Changes to a minibinder against a DUF2384 domain-containing protein

The target is a DUF2384 domain-containing protein from Acetobacteraceae.

Target sequence: MYPVTVAKVAAALGGTRTLGAVPSTVGELAEAVAHGLPRGVVREIAANAAPRGKEARQVVADLVVSPATLKRNERLSPSASERAERLARVVALAQQALGDADQARIWLNEPHSLLDGRQPIHVAATDLGARQVERILVNIEYGLPI

Starting binder: MDEERFRRIKRIVDEAIREGKLKDLFINKKGYFLVRLDGNGRILKLTKEEAEELAKENPKFKEYYEEALRRYRERQ

Here is the predicted structure of the unmutated complex.
Amino acid sequence: MYPVTVAKVAAALGGTRTLGAVPSTVGELAEAVAHGLPRGVVREIAANAAPRGKEARQVVADLVVSPATLKRNERLSPSASERAERLARVVALAQQALGDADQARIWLNEPHSLLDGRQPIHVAATDLGARQVERILVNIEYGLPI
Amino acid sequence: MDEERFRRIKRIVDEAIREGKLKDLFINKKGYFLVRLDGNGRILKLTKEEAEELAKENPKFKEYYEEALRRYRERQ
């Protein structure tokens, strides 16, 4: 099951303003990723996922694509687009599970013992790590965490 | 209210407070009280009734509870 709606993932990527044609299905999102997402999604992910501050936002932006590559290209490569969608999905799921955007940002950036003391946003930079983070968030949303 | 669940929640919250591990209490858009505990990224979700009863029984939790309510009211 895709753990969060495509609409919420698209919002974390910057919505209509950044994406233009907003995907409404997983298939449409997958096609957009394969085509290459607009580079503006990187700034939107960083704004949603990072603590305030230019340096903190750049650390998160670097998880998707290098600054040099971002500056040279109006579209992300398919591989960078996959990283962007993955982080956006984790961000959207955190916002859903906690019901508060600020608390989601705090949670994503605090060390987590189930992640070997690493911050969830950094763990989510890989496919396997994102699955671990998503599992924790699903547990918060639907489980009994006692 | 499930009394067995409440006793477990109270034990966890009281211990966290004693150890300085209750990091935040906030009310989300759906009205749940969420306790953020240090030490493993743990979030404890309380009903309004559970939060109210804890506030009656633990003066330190009451301080967090009143602050969470003040922030919530400011958003209204």
């Amino acid at each position: 099951m895709y753990p969060v709606t495509v609409a919420k993932v698209a919002a974390a990527l910057g919505g209509t303003r950044t994406l233009g044609a907003v995907p409404s299905t997983v298939g449409e999102l997958a096609e957009a990723v394969a085509h290459g997402l607009p580079r503006g999604v990187v700034r939107e992910i960083a704004a949603n996922a990072a603590p305030r501050g230019k340096e903190a936002r750049q650390v998160v932006a670097d998880l998707v694509v290098s600054p040099a590559t971002l500056k040279r290209n109006e579209r992300l490569s398919p591989s960078a687009s996959e990283r962007a969608e993955r982080l956006a999905r984790v961000v959207a799921l955190a916002q859903q599970a906690l019901g508060d955007a600020d608390q989601a940002r705090i949670w994503l950036n605090e060390p987590h013992s189930l992640l070997d003391g690493r911050q969830p946003i950094h763990v989510a930079a890989t496919d396997l790590g994102a699955r671990q983070v998503e599992r924790i968030l699903v547990n918060i949303e639907y489980g009994l965490p006692i | 209210m499930d009394e067995e669940r409440f006793r477990r929640i109270k034990r966890i919250v009281d211990e966290a407070i004693r150890e300085g591990k209750l990091k935040d209490l906030f009310i989300n858009k759906k009205g749940y009280f969420l306790v953020r505990l240090d030490g493993n990224g743990r979030i404890l979700k309380l009903t309004k009734e559970e939060a109210e009863e804890l506030a009656k029984e633990n003066p330190k939790f009451k301080e967090y509870y009143e602050e969470a309510l003040r922030r919530y009211r400011e958003r209204q």

Every structure and every effect on binding described here is computed, not measured.

Round 1 makes the change R8Y in the binder's first helix, where Arg8 rests against target Ile146. The prediction is essentially unmoved, and the starting design remains the incumbent. Tyr8 meets the same isoleucine, suggesting that a ring and arginine's hydrocarbon stem serve equally well there.

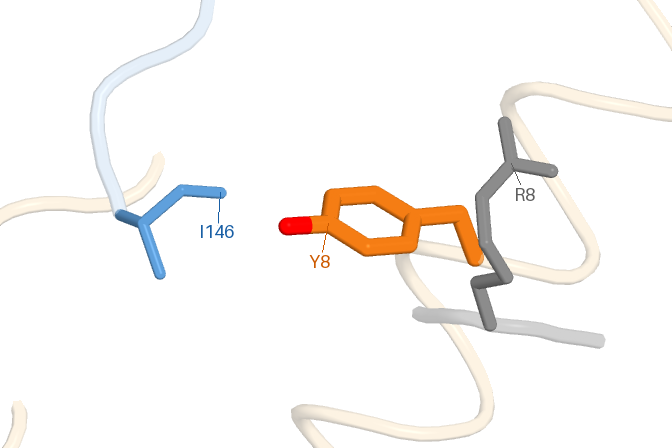
R8Y beside target Ile146, with the old side chain in gray, the new one in orange and the target in blue. Only one of the repeated predictions is pictured each time, with dashes for its possible hydrogen bonds; the description keeps to bonds found in a majority of the models.

Round 2 tries F26R on the binder's first strand, where Phe26 lies against target Gln103. It scores about level with the incumbent. Arg26 only grazes target Gln103 and Ile106. Several polar contacts disappear elsewhere, perhaps offset by gains such as a hydrogen bond from binder Asn28 to the backbone of target Leu98.

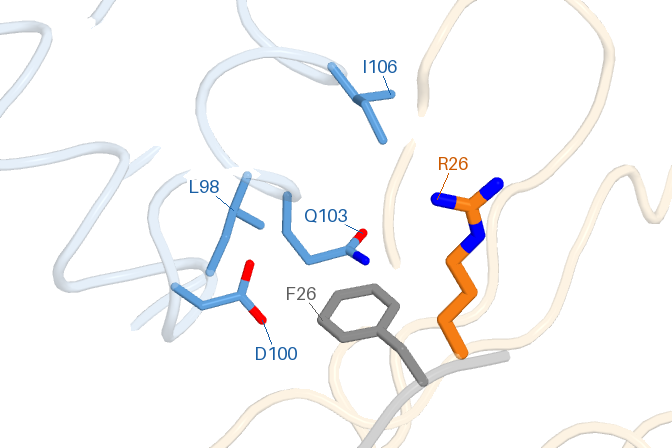
F26R with target Leu98, Asp100, Gln103 and Ile106.

Round 3 combines I9A, R36K, G41F and K45E. Binder Ile9 touches target Ile146, Arg36 forms a salt bridge with target Glu110, the Gly41 backbone hydrogen-bonds to target Trp107, and Lys45 bonds to the backbone of target Glu141. The predicted effect is negative. The binder cannot be placed reliably, so the cause is uncertain, though phenylalanine may crowd the loop and glutamate cannot donate lysine's hydrogen bond.

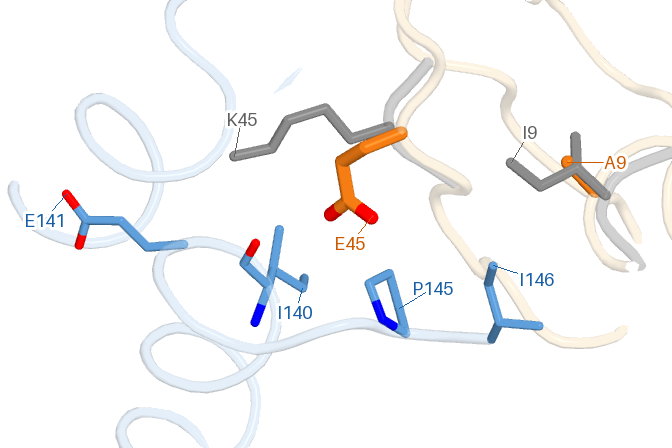
K45E and I9A laid onto the incumbent's pose, near target Ile140, Glu141, Pro145 and Ile146.

Round 4 tests F26N, K29R and G41F. Binder Phe26 and Gly41 contact target Gln103 and Trp107 respectively, while the loop residue Lys29 brushes target Gly99. The variant comes out behind in the prediction, with no dependable pose. It shares G41F with the previous round, making bulk at that position a suspect.

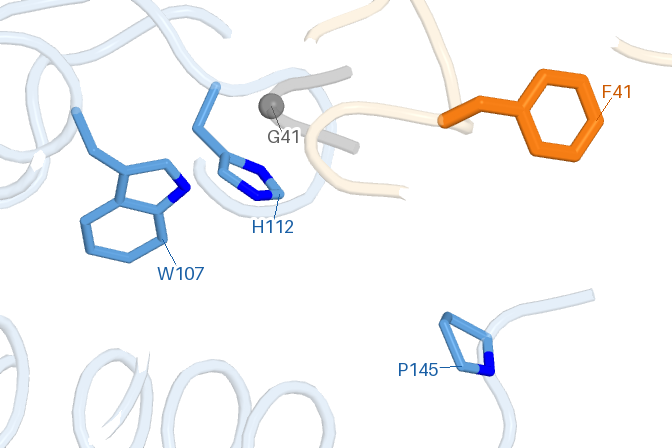
G41F overlaid on the incumbent's pose, with target Trp107, His112 and Pro145.

Round 5 brings F26Y, K29P, L34V and G41A, revisiting those positions and adding binder Leu34, which leans on target Leu98 from the second strand. This scores below the incumbent, and its placement is uncertain. Even alanine may be too large at position 41, but proline could also distort its own loop.

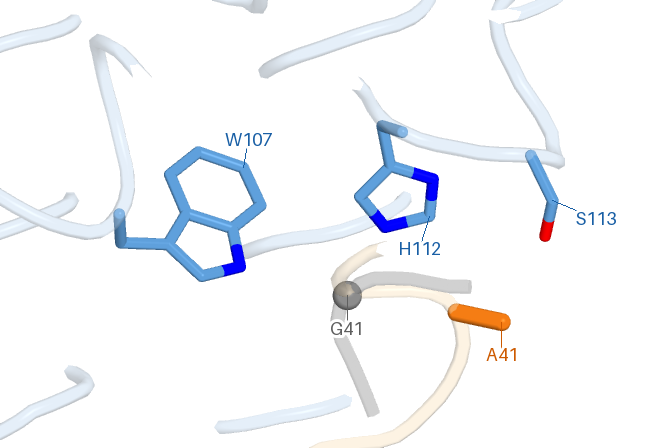
G41A near target Trp107, His112 and Ser113.

Round 6 applies L34E, R42K and R75E. Binder Leu34 covers target Leu98, Arg42 skims target Ile146, and Arg75 in the third helix pairs with target Asp100. The predicted effect is negative, and no trustworthy complex emerges. Plausibly, one new carboxylate faces a hydrophobic surface while the other repels the aspartate.

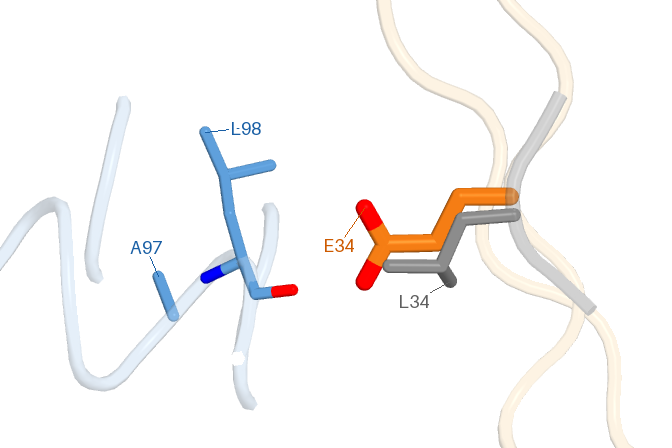
L34E beside target Ala97 and Leu98.

Round 7 introduces I12F, F26L, R36Y and R42Q. Binder Ile12 and, faintly, Arg42 touch target Ile146, Phe26 touches target Gln103, and Arg36 reaches target Ile106 and Glu110. The result is roughly a tie. The binder shifts, setting Phe12 on target Pro145 and hydrogen-bonding Tyr36 and Gln42 to target Gln103 and Ser113 respectively, while Leu26 makes little contact. The new interactions may balance losses that include the Glu110 salt bridge.

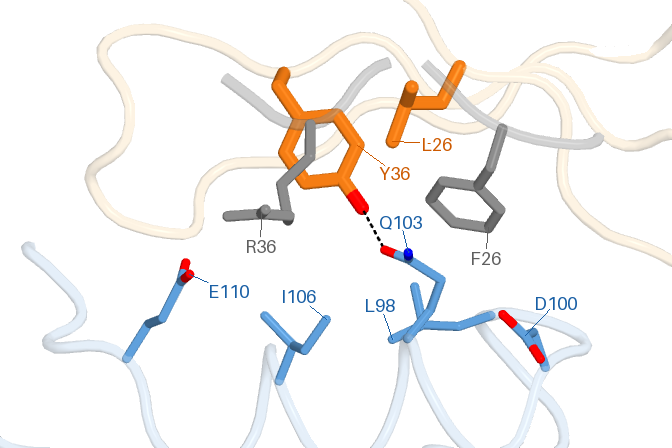
R36Y and F26L with target Leu98, Gln103, Ile106 and Glu110.

Round 8 makes K45Q on the binder's third strand, where Lys45 bonds to the backbone of target Glu141. The predicted effect is neutral. Gln45 only brushes target Ile140 through Gly143, so that hydrogen bond appears dispensable in this design.

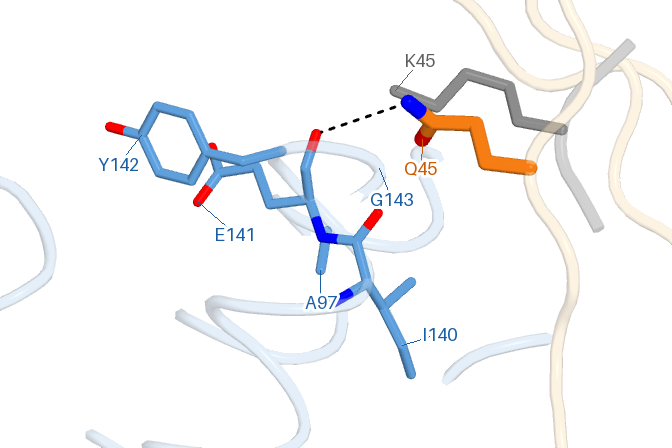
K45Q near target Ala97 and Ile140 through Gly143.

Round 9 tries R5F in the first helix, where binder Arg5 lightly touches target Leu144 and Ile146. It scores about the same as the incumbent, which is still the starting design. Phe5 settles against target Leu144 and Pro145, and the contacts do not explain why this added packing brings no gain.

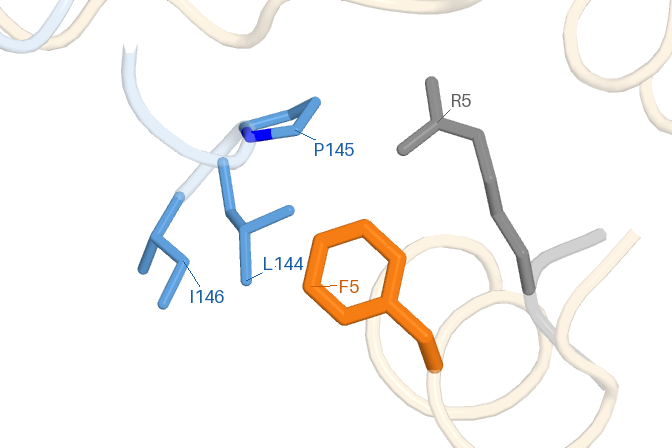
R5F with target Leu144, Pro145 and Ile146.

Round 10 combines K29D, L34M and I43V. Binder Lys29 hardly reaches target Gly99, Leu34 contacts target Leu98, and Ile43 on the third strand sits among target Leu98, Trp107 and Ile140. The variant comes out far ahead in the prediction and becomes the incumbent. Asp29 now lies against target Gly99 with a hydrogen bond between their backbones. Met34 keeps its partner, Val43 keeps all but Trp107, and binder Lys23 gains a salt bridge to target Glu110. Flexible methionine and smaller valine may let the sheet seat more closely while staying hydrophobic, but no single change can be credited.

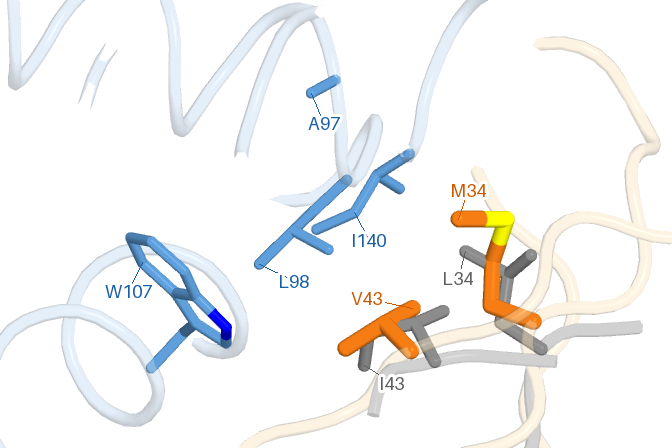
I43V and L34M among target Ala97, Leu98, Trp107 and Ile140.

Round 11 adds R8A, I9H, D24Q and F26Y. In the incumbent, Ile9 and, marginally, Arg8 touch target Pro145, while Asp24 hydrogen-bonds to target Gln103 and Phe26 rests on it. The variant scores above the incumbent, and all four changes carry forward. Ala8 and His9 both meet Pro145, and Gln24 and Tyr26 preserve the Gln103 contacts. His9 and Tyr26 also hydrogen-bond to the target backbone at Gly143 and Leu98 respectively, while binder Asn28 gives up its bond to Leu98. Rings that both pack and hydrogen-bond may account for the gain.

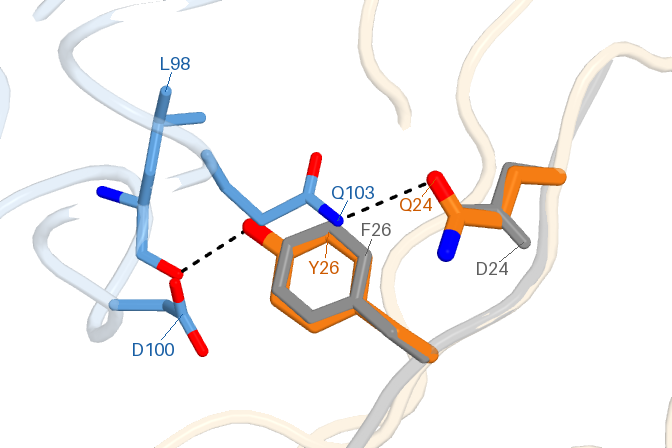
F26Y and D24Q beside target Leu98, Asp100 and Gln103.

Round 12 tests Y26N alone, replacing the tyrosine that spans target Leu98 and Gln103. The predicted effect is strongly negative. Asn26 holds no lasting contact, binder Asp29 loses its packing against target Gly99, and Arg75 loses its salt bridge to target Asp100. Asparagine is probably too short to bridge the gap. Since arginine and leucine were tolerated here in the starting design, reach may matter more than a ring, or this design may depend more on the position.

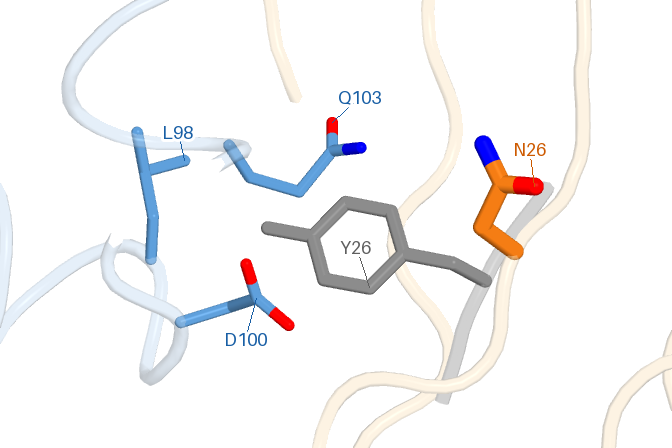
Y26N with target Leu98, Asp100 and Gln103.

Round 13 applies R5L, K23H and N40Y. Binder Arg5 bonds to the backbone of target Tyr142, Lys23 pairs with target Glu110, and the Asn40 backbone bonds to target His112 and Ser113. The variant comes out neither ahead nor behind and is not kept. Leu5 finds target Pro145, His23 has no steady partner, and Tyr40 retains a backbone bond to Ser113, which probably needs no particular side chain. The lost salt bridge seems minor or compensated.

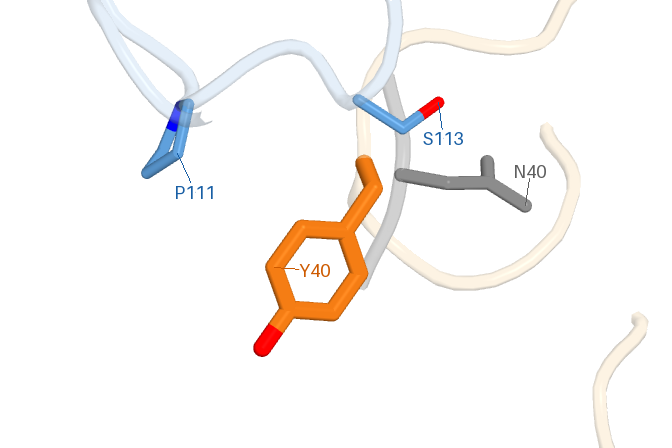
N40Y near target Pro111 and Ser113.

Round 14 brings Y26T, D29Y, G41K and V43P. Binder Tyr26 engages target Leu98 and Gln103, Asp29 meets target Gly99, Gly41 bonds to target Trp107 and His112, and Val43 covers target Leu98 and Ile140. This scores far below the incumbent, without a reliable pose. Shortening residue 26, enlarging residue 41 and putting proline into a strand could each contribute.

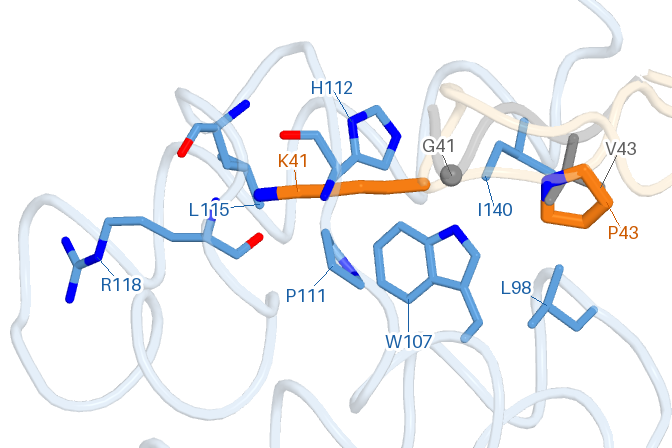
G41K and V43P laid onto the incumbent's pose, with target residues including Leu98, Trp107, His112 and Ile140.

Round 15 makes L44Y on the third strand, where binder Leu44 touches target Pro145. The predicted effect is positive, and the variant takes over as incumbent. Tyr44 lies along target Pro145 and Ile146 and hydrogen-bonds to the latter's backbone. Binder Arg42 gains contacts with target Ser113 and Leu114, although the Arg75 salt bridge is lost. Tyrosine likely suits the end of the target chain because its ring covers nonpolar side chains while its hydroxyl can reach the backbone.

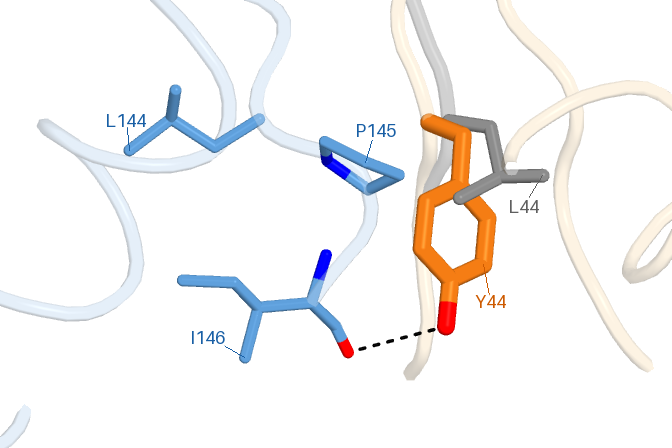
L44Y beside target Leu144, Pro145 and Ile146.

Round 16 combines Y26E, Y44Q and K45W. Binder Tyr26 contacts target Leu98 and Gln103, Tyr44 contacts target Pro145 and Ile146, and Lys45 contacts target Glu141 and Gly143. The variant comes out far behind in the prediction and cannot be placed with confidence. Losing both tyrosines is a plausible cause, though a negative charge near target Asp100 or the bulky tryptophan may add to it.

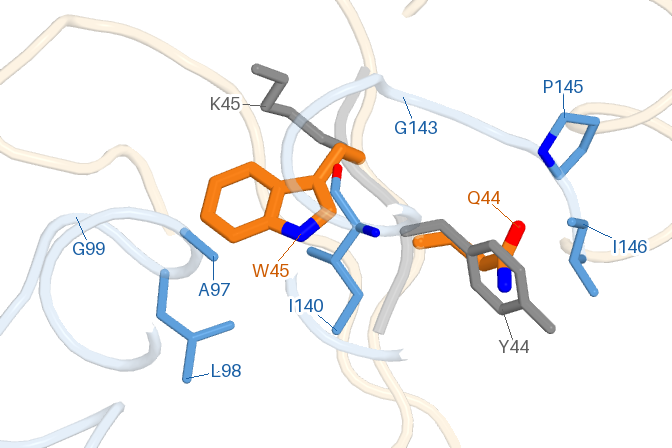
K45W and Y44Q overlaid on the incumbent's pose, with target residues including Leu98, Ile140, Gly143, Pro145 and Ile146.

The best design is the one from round 15, which scores far above the start and has a confidently predicted interface. It carries R8A, I9H, D24Q, F26Y, K29D, L34M, I43V and L44Y.

Final binder: MDEERFRAHKRIVDEAIREGKLKQLYINDKGYFMVRLDGNGRVYKLTKEEAEELAKENPKFKEYYEEALRRYRERQ

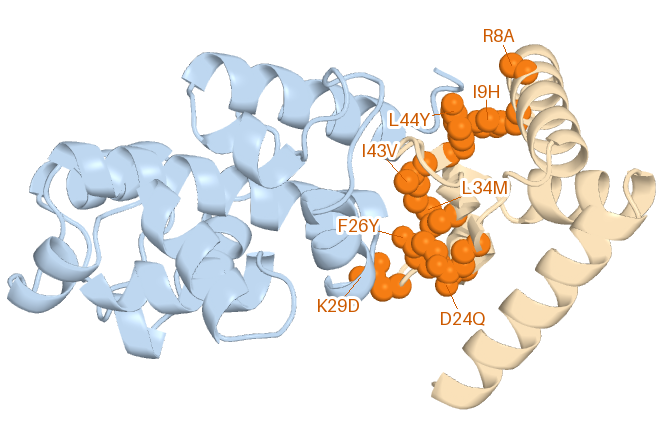
The whole final complex, with the target in pale blue, the binder in pale orange and side chains that differ from the start as orange spheres.

The predictions favor a binder that combines hydrophobic packing with hydrogen bonds to the target backbone. Single changes give the clearest support to binder Tyr26, facing target Leu98 and Gln103, and Tyr44, facing target Pro145 and Ile146. Grouped changes support nonpolar Met34 and Val43 over target Leu98, Asp29 in the loop against target Gly99, small Ala8 and hydrogen-bonding His9 at target Pro145, and polar Gln24 at target Gln103. Binder Arg36 keeps its salt bridge to target Glu110, but individual salt bridges appear expendable, and binder positions 5, 23, 40 and 45 tolerate some substitution.

The predictions also favor keeping binder Gly41 beside target Trp107 and His112, since every variant replacing it falls behind, although none does so alone. They argue against a short polar side chain at binder position 26 and, less certainly, against acidic residues at 26 or 34 and proline at 29 or 43.